# Stepwise changes to a nanobody against ribonuclease VapC

The target is bacterial ribonuclease VapC: MEHQRVLIDTSILIDHLRKKQKQKTTFFKLAYNFDCVISAVTKFEFAVGTTPRNREFVEKLLASFPVLPFDALCAQTAVEIYHGLKAKNKLISLPDIFIAATALANDLTLYTLNRKDFERIENLKLGSKW

The starting nanobody, numbered sequentially rather than by an antibody scheme: QVQLVESGGGSVQAGGSLRLSCVASGDTSRIFLMGWFRQAPGKEREGVAALLTDNLAAYYADSVKGRFTVSLDNAKNTVYLQMNSLKPEDTALYYCAAKLYHGEGESPDSPGYYWGQGTQVTVSA

In silico complex, binder last:
């Protein structure tokens, strides 16, 4: 009966910021159907893009979610992801590794518009609908 | 904390209309999303309609598009679901839901959703 908790990444928030028709955004669908949380890394990535024009919107959107800390377990998980991807010569950005580590360390499904980058990560659950 | 109270359910013949209401009380200034879900016997709960409280953008499930309208009266902290052209398959327990901004200092494990107890809608052929 309770909504499933899921981790959403920075791309979901950017989509919501940019689209004029907010009813069509991936964020709206996910927020409606799931208990959405974000990583500390996503909070940073989205907040650095704040301008005077969008400040109120950005602050309110970030306030919509619990923020999961990037703790020692996340860091250890990130090392494992980094080494696995490096061994395959398929490294992705460090922020994306940290986001994936947060999802794995907390046993959460990750929703992102950039599935291609995250599909490379073993054992990471990627959401496919809604 | 937020409390949600639904009303307006009932029985109606196919083709009829009903208007559901959901009054929110408590910490309502933190509500950013309000919406309606429904659950028919033996089925999973599904989303029906929702809106964002700051700009009133609305979302509808495909099964109800064009027949249902969600609206919000901010002054009364009340969300409405106008249901027109009702069909037997719309028979369900209808729940109001609200999602709140995450409060300063709240645990990440705290629920961000609040639910009403539901109001029954029955549509006869």
């Amino acid at each position: 009966m309770e909504h499933q908790r899921v981790l959403i990444d920075t791309s979901i928030l950017i989509d919501h910021l940019r689209k004029k028709q907010k009813q069509k955004t991936t964020f709206f669908k996910l927020a409606y159907n799931f208990d959405c949380v974000i990583s500390a890394v996503t909070k940073f990535e989205f907040a650095v893009g704040t301008t005077p024009r969008n400040r109120e919107f950005v602050e309110k959107l970030l306030a919509s979610f619990p923020v999961l800390p990037f703790d020692a377990l996340c860091a250890q998980t990130a090392v494992e992801i980094y080494h696995g991807l490096k061994a395959k010569n398929k490294l992705i950005s460090l922020p994306d590794i940290f986001i994936a580590a947060t999802a794995l360390a907390n046993d959460l499904t990750l929703y992102t518009l950039n599935r291609k980058d995250f599909e490379r990560i073993e054992n990471l659950k990627l959401g496919s609908k809604w | 904390q937020v409390q949600l109270v639904e009303s307006g359910g009932g029985s109606v013949q196919a083709g009829g209309s009903l208007r559901l209401s959901c009054v929110a009380s408590g910490d309502t200034s933190r509500i950013f999303l309000m919406g309606w879900f429904r659950q028919a016997p033996g089925k999973e709960r599904e989303g029906v309609a929702a809106l964002l409280t700051d700009n009133l953008a609305a979302y509808y499930a495909d099964s109800v598009k064009g027949r249902f309208t969600v609206s919000l009266d901010n002054a009364k902290n009340t969300v409405y679901l106008q249901m027109n052209s009702l069909k037997p398959e719309d028979t369900a327990l209808y729940y109001c839901a609200a999602k709140l901004y995450h409060g300063e200092g709240e645990s990440p494990d705290s629920p961000g959703y609040y639910w009403g107890q539901g109001t029954q809608v029955t549509v006869s052929a």

All structures and outcomes here are computed predictions, and none has been tested by experiment.

## Step 1: L33G

What happens when the binder's Leu33, in CDR1, becomes glycine?

Predicted binding is reduced against the starting design, which serves as the reference. Leu33 rests against the target's Phe28, Ala31 and Tyr32, whereas the glycine variant cannot be placed on the target with confidence. Removing the side chain probably leaves this hydrophobic patch uncovered and may also loosen the loop. Leucine stays.

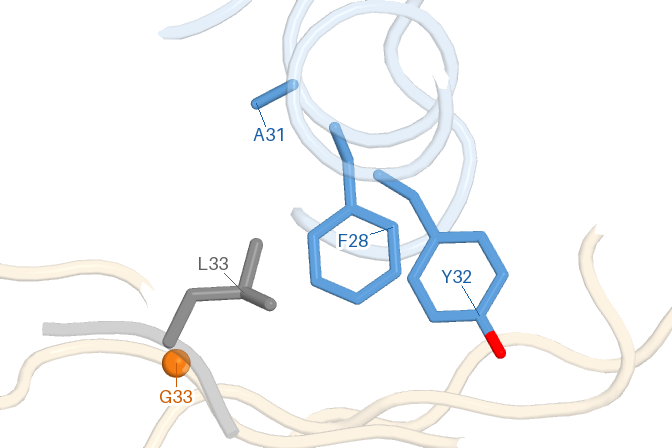
L33G beside the target's Phe28, Ala31 and Tyr32, with the old side chain in gray, the new one in orange and target residues in blue. Each close-up shows one of several predicted models, with close polar atoms joined by dashes; the description keeps to bonds found in a majority of the models.

## Step 2: G112L

How does leucine fare in place of Gly112, in the binder's CDR3?

The design ranks about level with the reference. Gly112 only grazes the target's Asp35, while leucine reaches the target's Pro66. Meanwhile, the binder's Tyr113 loses its hydrogen bond to the backbone of the target's Ala31. The gain and loss may offset each other, and the change is not kept.

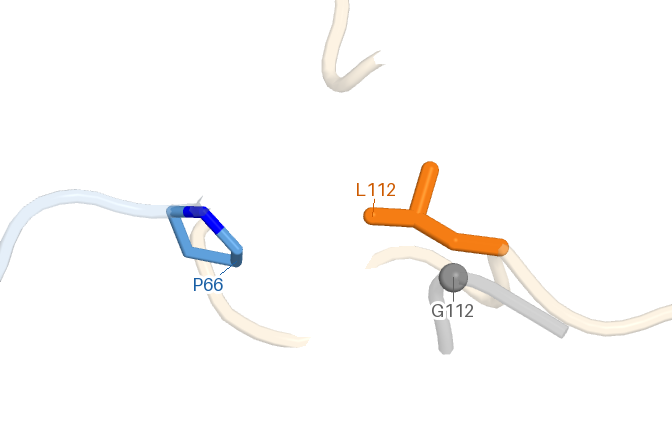
G112L with the target's Pro66.

## Step 3: A50S and A58S

What follows when Ala50 and Ala58, in the binder's CDR2, both become serine?

The predicted effect is negative. In the reference, Ala50 sits against the target's Phe28 and Tyr32, and Ala58 just brushes its Gln23 and Phe28. With both serines, the modelled complex becomes uncertain. A hydroxyl buried against aromatic rings could be costly without a hydrogen-bond partner, but neither change can be blamed alone. Both are dropped.

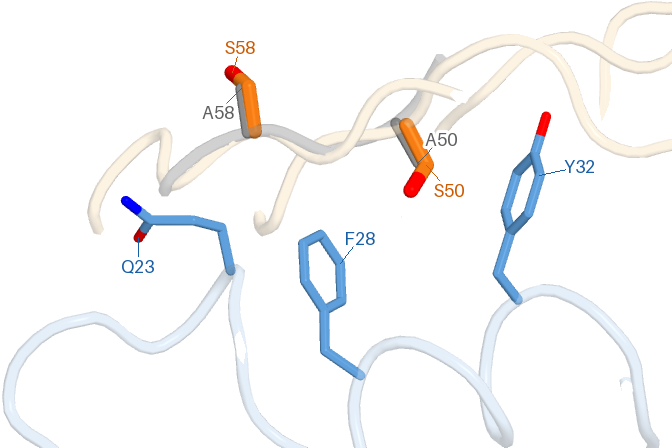
A50S and A58S with the target's Gln23, Phe28 and Tyr32.

## Step 4: L33F

What does phenylalanine do in place of the binder's Leu33?

This variant ranks worse, so the reference stands. Leucine's fit against the target's Phe28, Ala31 and Tyr32 gives way to a complex with no reliable arrangement. Since glycine also fares worse, the site seems to need a particular size and shape, which a rigid ring does not supply despite being hydrophobic.

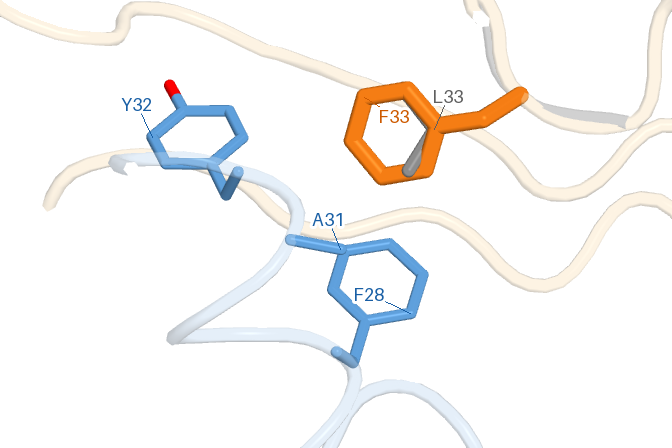
L33F with the target's Phe28, Ala31 and Tyr32.

## Step 5: L52D

How does the design respond when Leu52, in the binder's CDR2, becomes aspartate?

Predicted binding is reduced, and leucine is retained. Leu52 lies against the target's Phe28, but the aspartate variant has no dependable position on the target. A carboxylate is expensive to strip of water and probably makes a poor partner for an aromatic face.

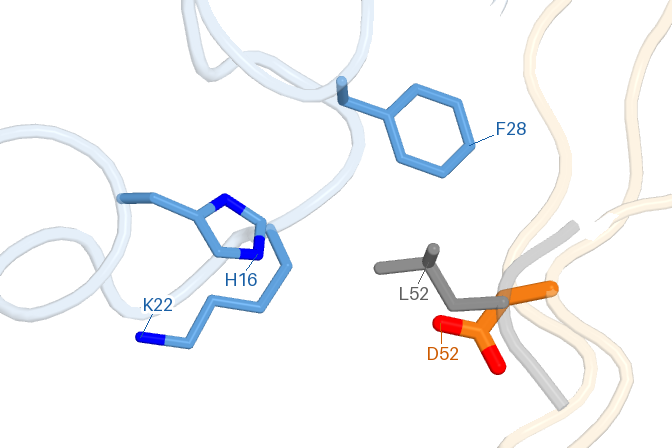
L52D with the target's His16, Lys22 and Phe28.

## Step 6: F32L and L52W

What comes of pairing leucine at the binder's CDR1 position 32 with tryptophan at CDR2 position 52?

The pair has a negative predicted effect and is discarded. In the reference, Phe32 touches the target's Ser64 and Leu52 meets its Phe28. After the changes, the model cannot settle on how the proteins meet. Tryptophan may crowd Phe28, or leucine may cover too little surface, and this step cannot separate the two.

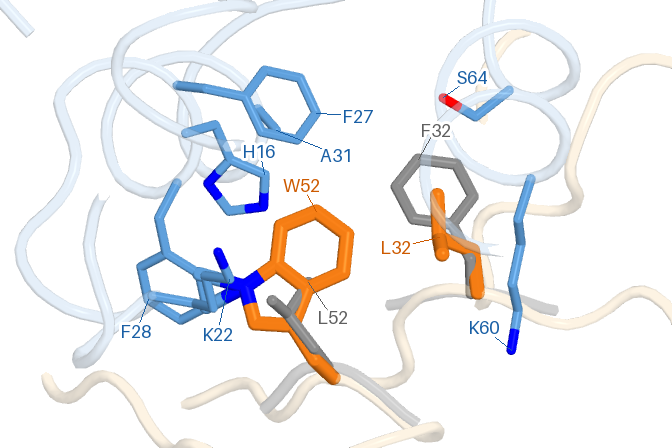
F32L and L52W with the target's Phe27, Phe28, Ala31 and Ser64 among the surrounding residues.

## Step 7: F32W and D109Y

What happens when the binder's Phe32 becomes tryptophan and its Asp109, in CDR3, becomes tyrosine?

Predicted binding is greatly improved, and this design becomes the reference. Where Phe32 meets only the target's Ser64, the broader tryptophan also covers its Phe27 and Ala31. Asp109 gives up a salt bridge with the target's Arg5, and the tyrosine only skims Arg5 and Asn106. The binder's Tyr113 also loses its hydrogen bond to the target's Ala31 backbone.

The extra hydrophobic coverage looks helpful, but the changes arrive together, so neither earns the credit alone. The salt bridge is evidently dispensable in this combination.

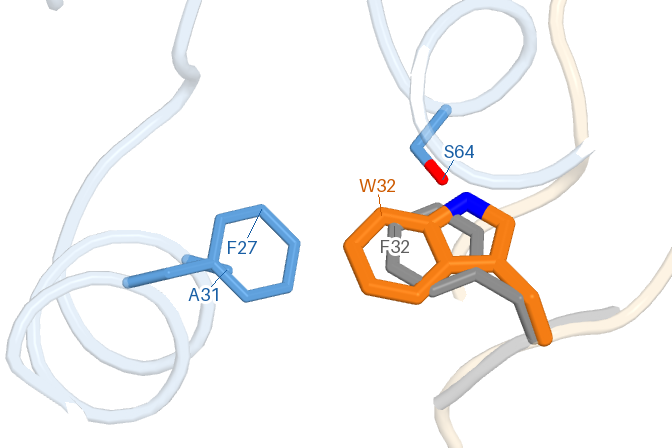
F32W with the target's Phe27, Ala31 and Ser64.

## Step 8: H102R

How does arginine compare with His102 in the binder's CDR3?

It ranks worse, and histidine stays. Both residues form a backbone-to-backbone hydrogen bond with the target's Ala63 and lie against its Phe65 and Pro66. Elsewhere, a backbone hydrogen bond to the target's Tyr32 shifts from the binder's Trp36 to its Gly47. These contacts do not clearly explain the decline, though a long, charged side chain may suit the nonpolar surface poorly.

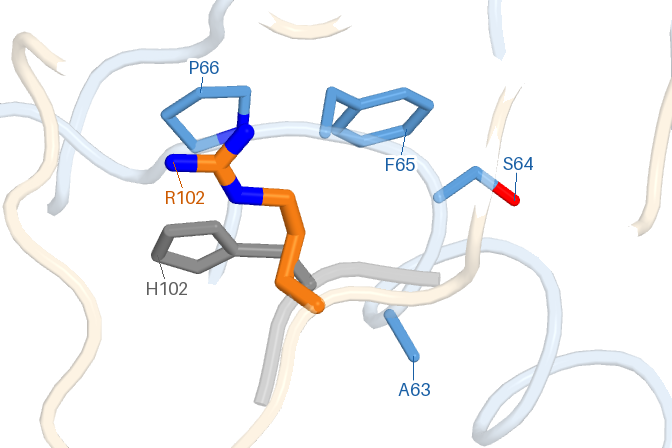
H102R with the target's Ala63, Ser64, Phe65 and Pro66.

## Step 9: P111G

What is the effect of replacing Pro111, in the binder's CDR3, with glycine?

The predicted effect is positive, making this the new reference. Neither residue has a lasting contact with the target, but others in the loop gain some. The binder's Lys99 forms a salt bridge with the target's Asp35, while Pro108 and Tyr109 settle against the target's Pro69 and Leu68, respectively. The binder's Leu33 loses touch with the target's Phe28.

Proline restricts the backbone and glycine frees it, so the change plausibly lets CDR3 adopt a shape that fits better.

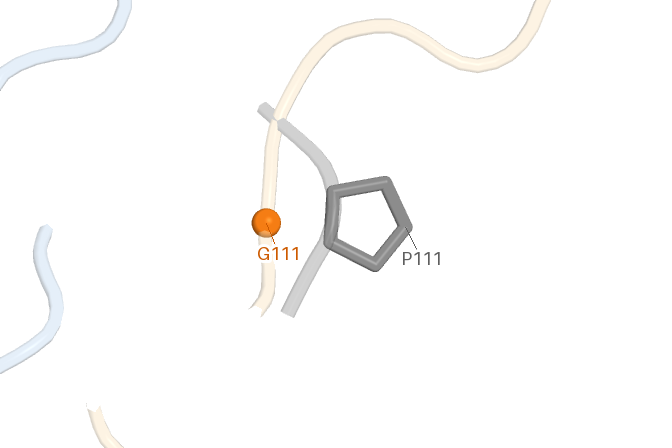
P111G, with no target residue close enough to be drawn.

## Step 10: Y59L

What happens when Tyr59, in the binder's CDR2, becomes leucine?

Predicted binding is improved, and Leu59 joins the reference. The tyrosine lies against the target's Phe28 and Tyr32. Leucine keeps both contacts and also touches the target's Lys29, whose side chain has a nonpolar stem. A compact, branched side chain may nestle between these residues more easily than a flat ring.

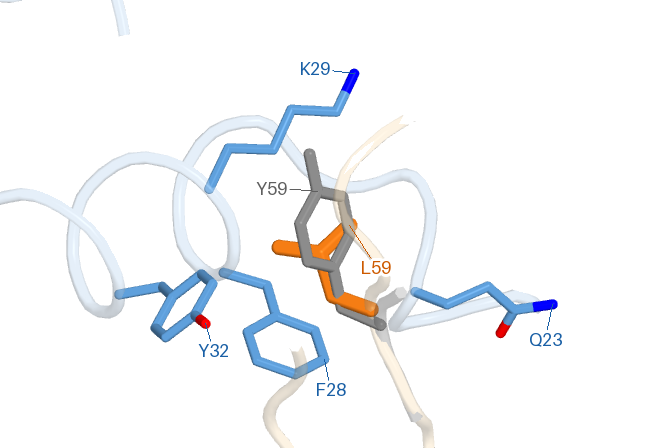
Y59L with the target's Gln23, Phe28, Lys29 and Tyr32.

## Step 11: A50K

What does lysine do in place of Ala50 in the binder's CDR2?

The design ranks worse, so alanine remains. Ala50 touches the target's Phe28 and Tyr32. Lysine keeps Tyr32 and hydrogen-bonds to its backbone, but loses Phe28.

Other binder residues shift too. Ala57 gains contact with the target's Phe28, and Ala61 replaces Trp36 in a backbone hydrogen bond to the target's Tyr32. Leu33 leaves the target's Ala31, and Trp32 loses a hydrogen bond that it makes in the reference to the target's Ser64 backbone. A long, charged residue probably disturbs a snug site.

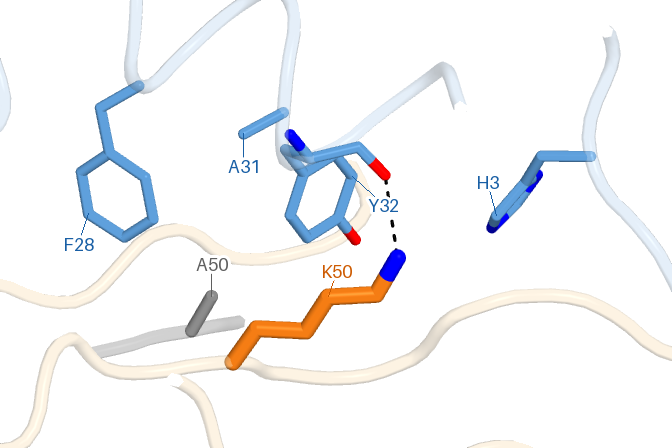
A50K with the target's His3, Phe28, Ala31 and Tyr32.

## Step 12: L59W

How does tryptophan fare in place of the binder's Leu59?

Its predicted effect is negative, and it is not carried forward. Tryptophan keeps the target's Phe28 and Tyr32 but loses Lys29, while the binder's Leu33 gains contact with the target's Tyr32. Both tyrosine and tryptophan now trail leucine here, suggesting that large rings fit this spot less well.

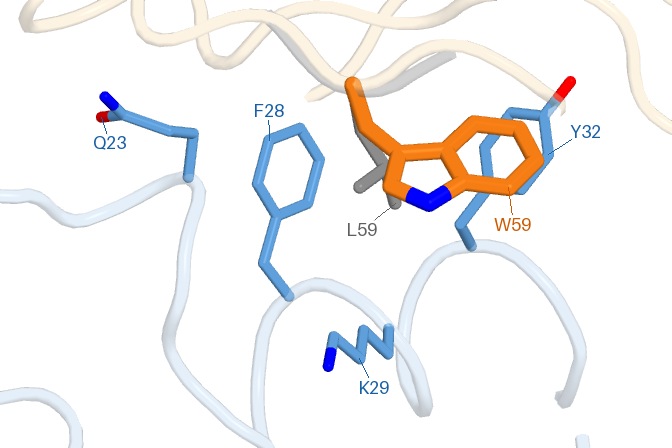
L59W with the target's Gln23, Phe28, Lys29 and Tyr32.

## Step 13: L59I

What if the binder's Leu59 becomes isoleucine?

Predicted binding is essentially unchanged, and the reference keeps leucine. Isoleucine also meets the target's Phe28 and Tyr32, but touches Gln23 instead of Lys29. The Lys29 contact therefore seems optional. A medium-sized aliphatic side chain better accounts for all the results at this position.

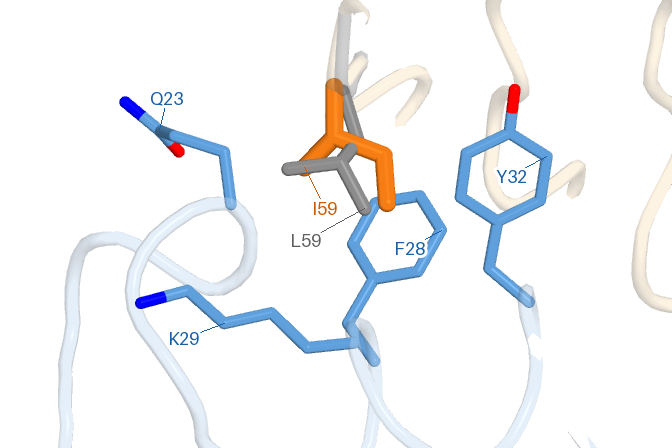
L59I with the target's Gln23, Phe28, Lys29 and Tyr32.

## Step 14: H102V

What follows when the binder's His102 becomes valine?

The variant ranks about the same and is not adopted. Valine preserves the backbone hydrogen bond with the target's Ala63 and the contact with Phe65, but not that with Pro66. The binder's Trp32 loses its hydrogen bond to the target's Ser64, and Pro108 and Tyr109 lose the target's Pro69 and Leu68, respectively.

Why these losses cost so little is unclear. Taken with arginine, the result suggests that this position tolerates a compact side chain better than a long, charged one.

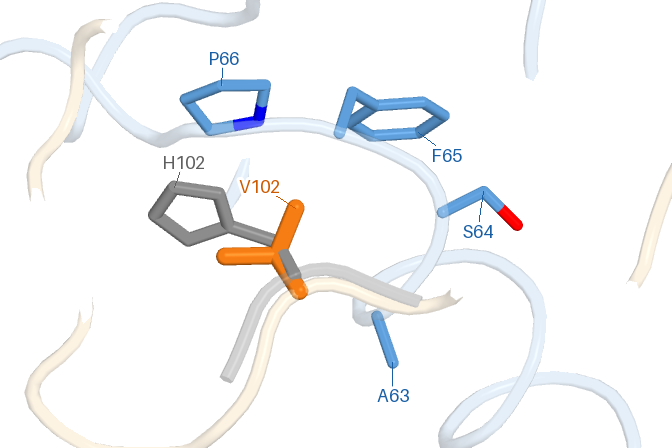
H102V with the target's Ala63, Ser64, Phe65 and Pro66.

## Step 15: L100V

How does valine compare with Leu100 in the binder's CDR3?

The predicted effect is neutral, and leucine stays. Either residue makes only glancing contact with the target's Ser64, so shortening the side chain probably removes little from the interface.

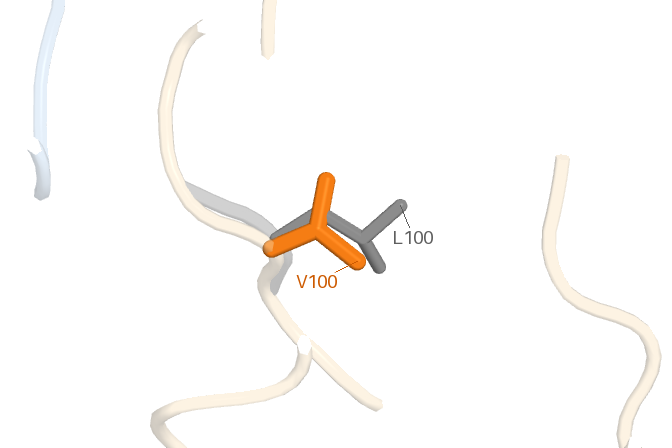
L100V, with no target residue near enough to be shown.

## Step 16: W32F

What happens when the binder's Trp32 returns to phenylalanine?

Predicted binding is about unchanged, and the reference keeps tryptophan. Phenylalanine still touches the target's Ser64, but loses Phe27, Ala31 and the hydrogen bond to the Ser64 backbone. The binder's Leu33 regains the target's Phe28, which may compensate.

Tryptophan's extra contacts thus add little in this background. That hints that D109Y matters in step 7, although it is never tried alone and the design has changed since.

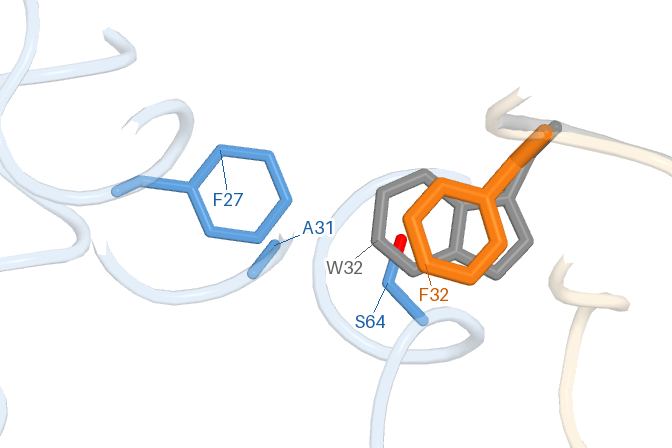
W32F with the target's Phe27, Ala31 and Ser64.

## The final design

The best design carries F32W, Y59L, D109Y and P111G. It ranks far better than the start, and its interface is predicted with confidence.

Its sequence is: QVQLVESGGGSVQAGGSLRLSCVASGDTSRIWLMGWFRQAPGKEREGVAALLTDNLAALYADSVKGRFTVSLDNAKNTVYLQMNSLKPEDTALYYCAAKLYHGEGESPYSGGYYWGQGTQVTVSA

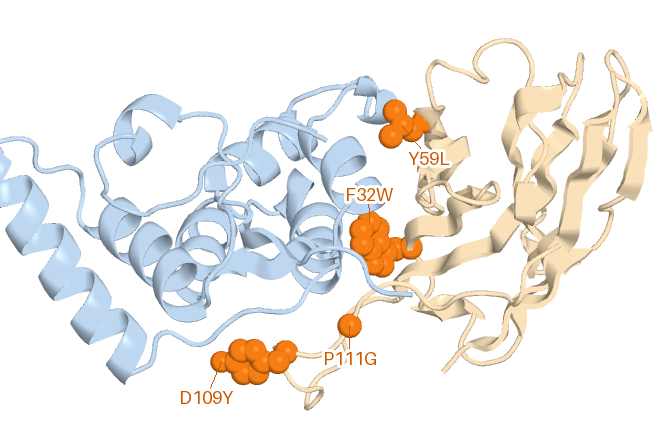
The whole final complex, with the target in pale blue, the binder in pale orange and side chains that differ from the start as orange spheres.

## What VapC wants from a binder

The predictions favor close, nonpolar packing around the target's Phe28, Ala31 and Tyr32. On the binder, that means leucine at 33 and 52, a small alanine at 50, and leucine or isoleucine at 59. Either phenylalanine or tryptophan serves at 32, beside the target's Ser64. Framework residues, none of them varied, add backbone hydrogen bonds to the target's Tyr32 and packing against its His3.

In CDR3, the predictions favor glycine over proline at 111. In the resulting loop, Lys99 pairs with the target's Asp35, and Pro108 and Tyr109 cover its Leu68 and Pro69. Position 102 bonds to the target's Ala63 through the backbone and accepts histidine or valine. The changes tried at 100 and 112 make little difference.

The predictions argue against glycine or phenylalanine at binder position 33, large rings at 59, and charge in the form of Lys50, Asp52 or Arg102. The pairs A50S with A58S and F32L with L52W are also disfavored. Overall, a well-fitting side chain and room for CDR3 to adjust appear to matter more than added bulk or charge.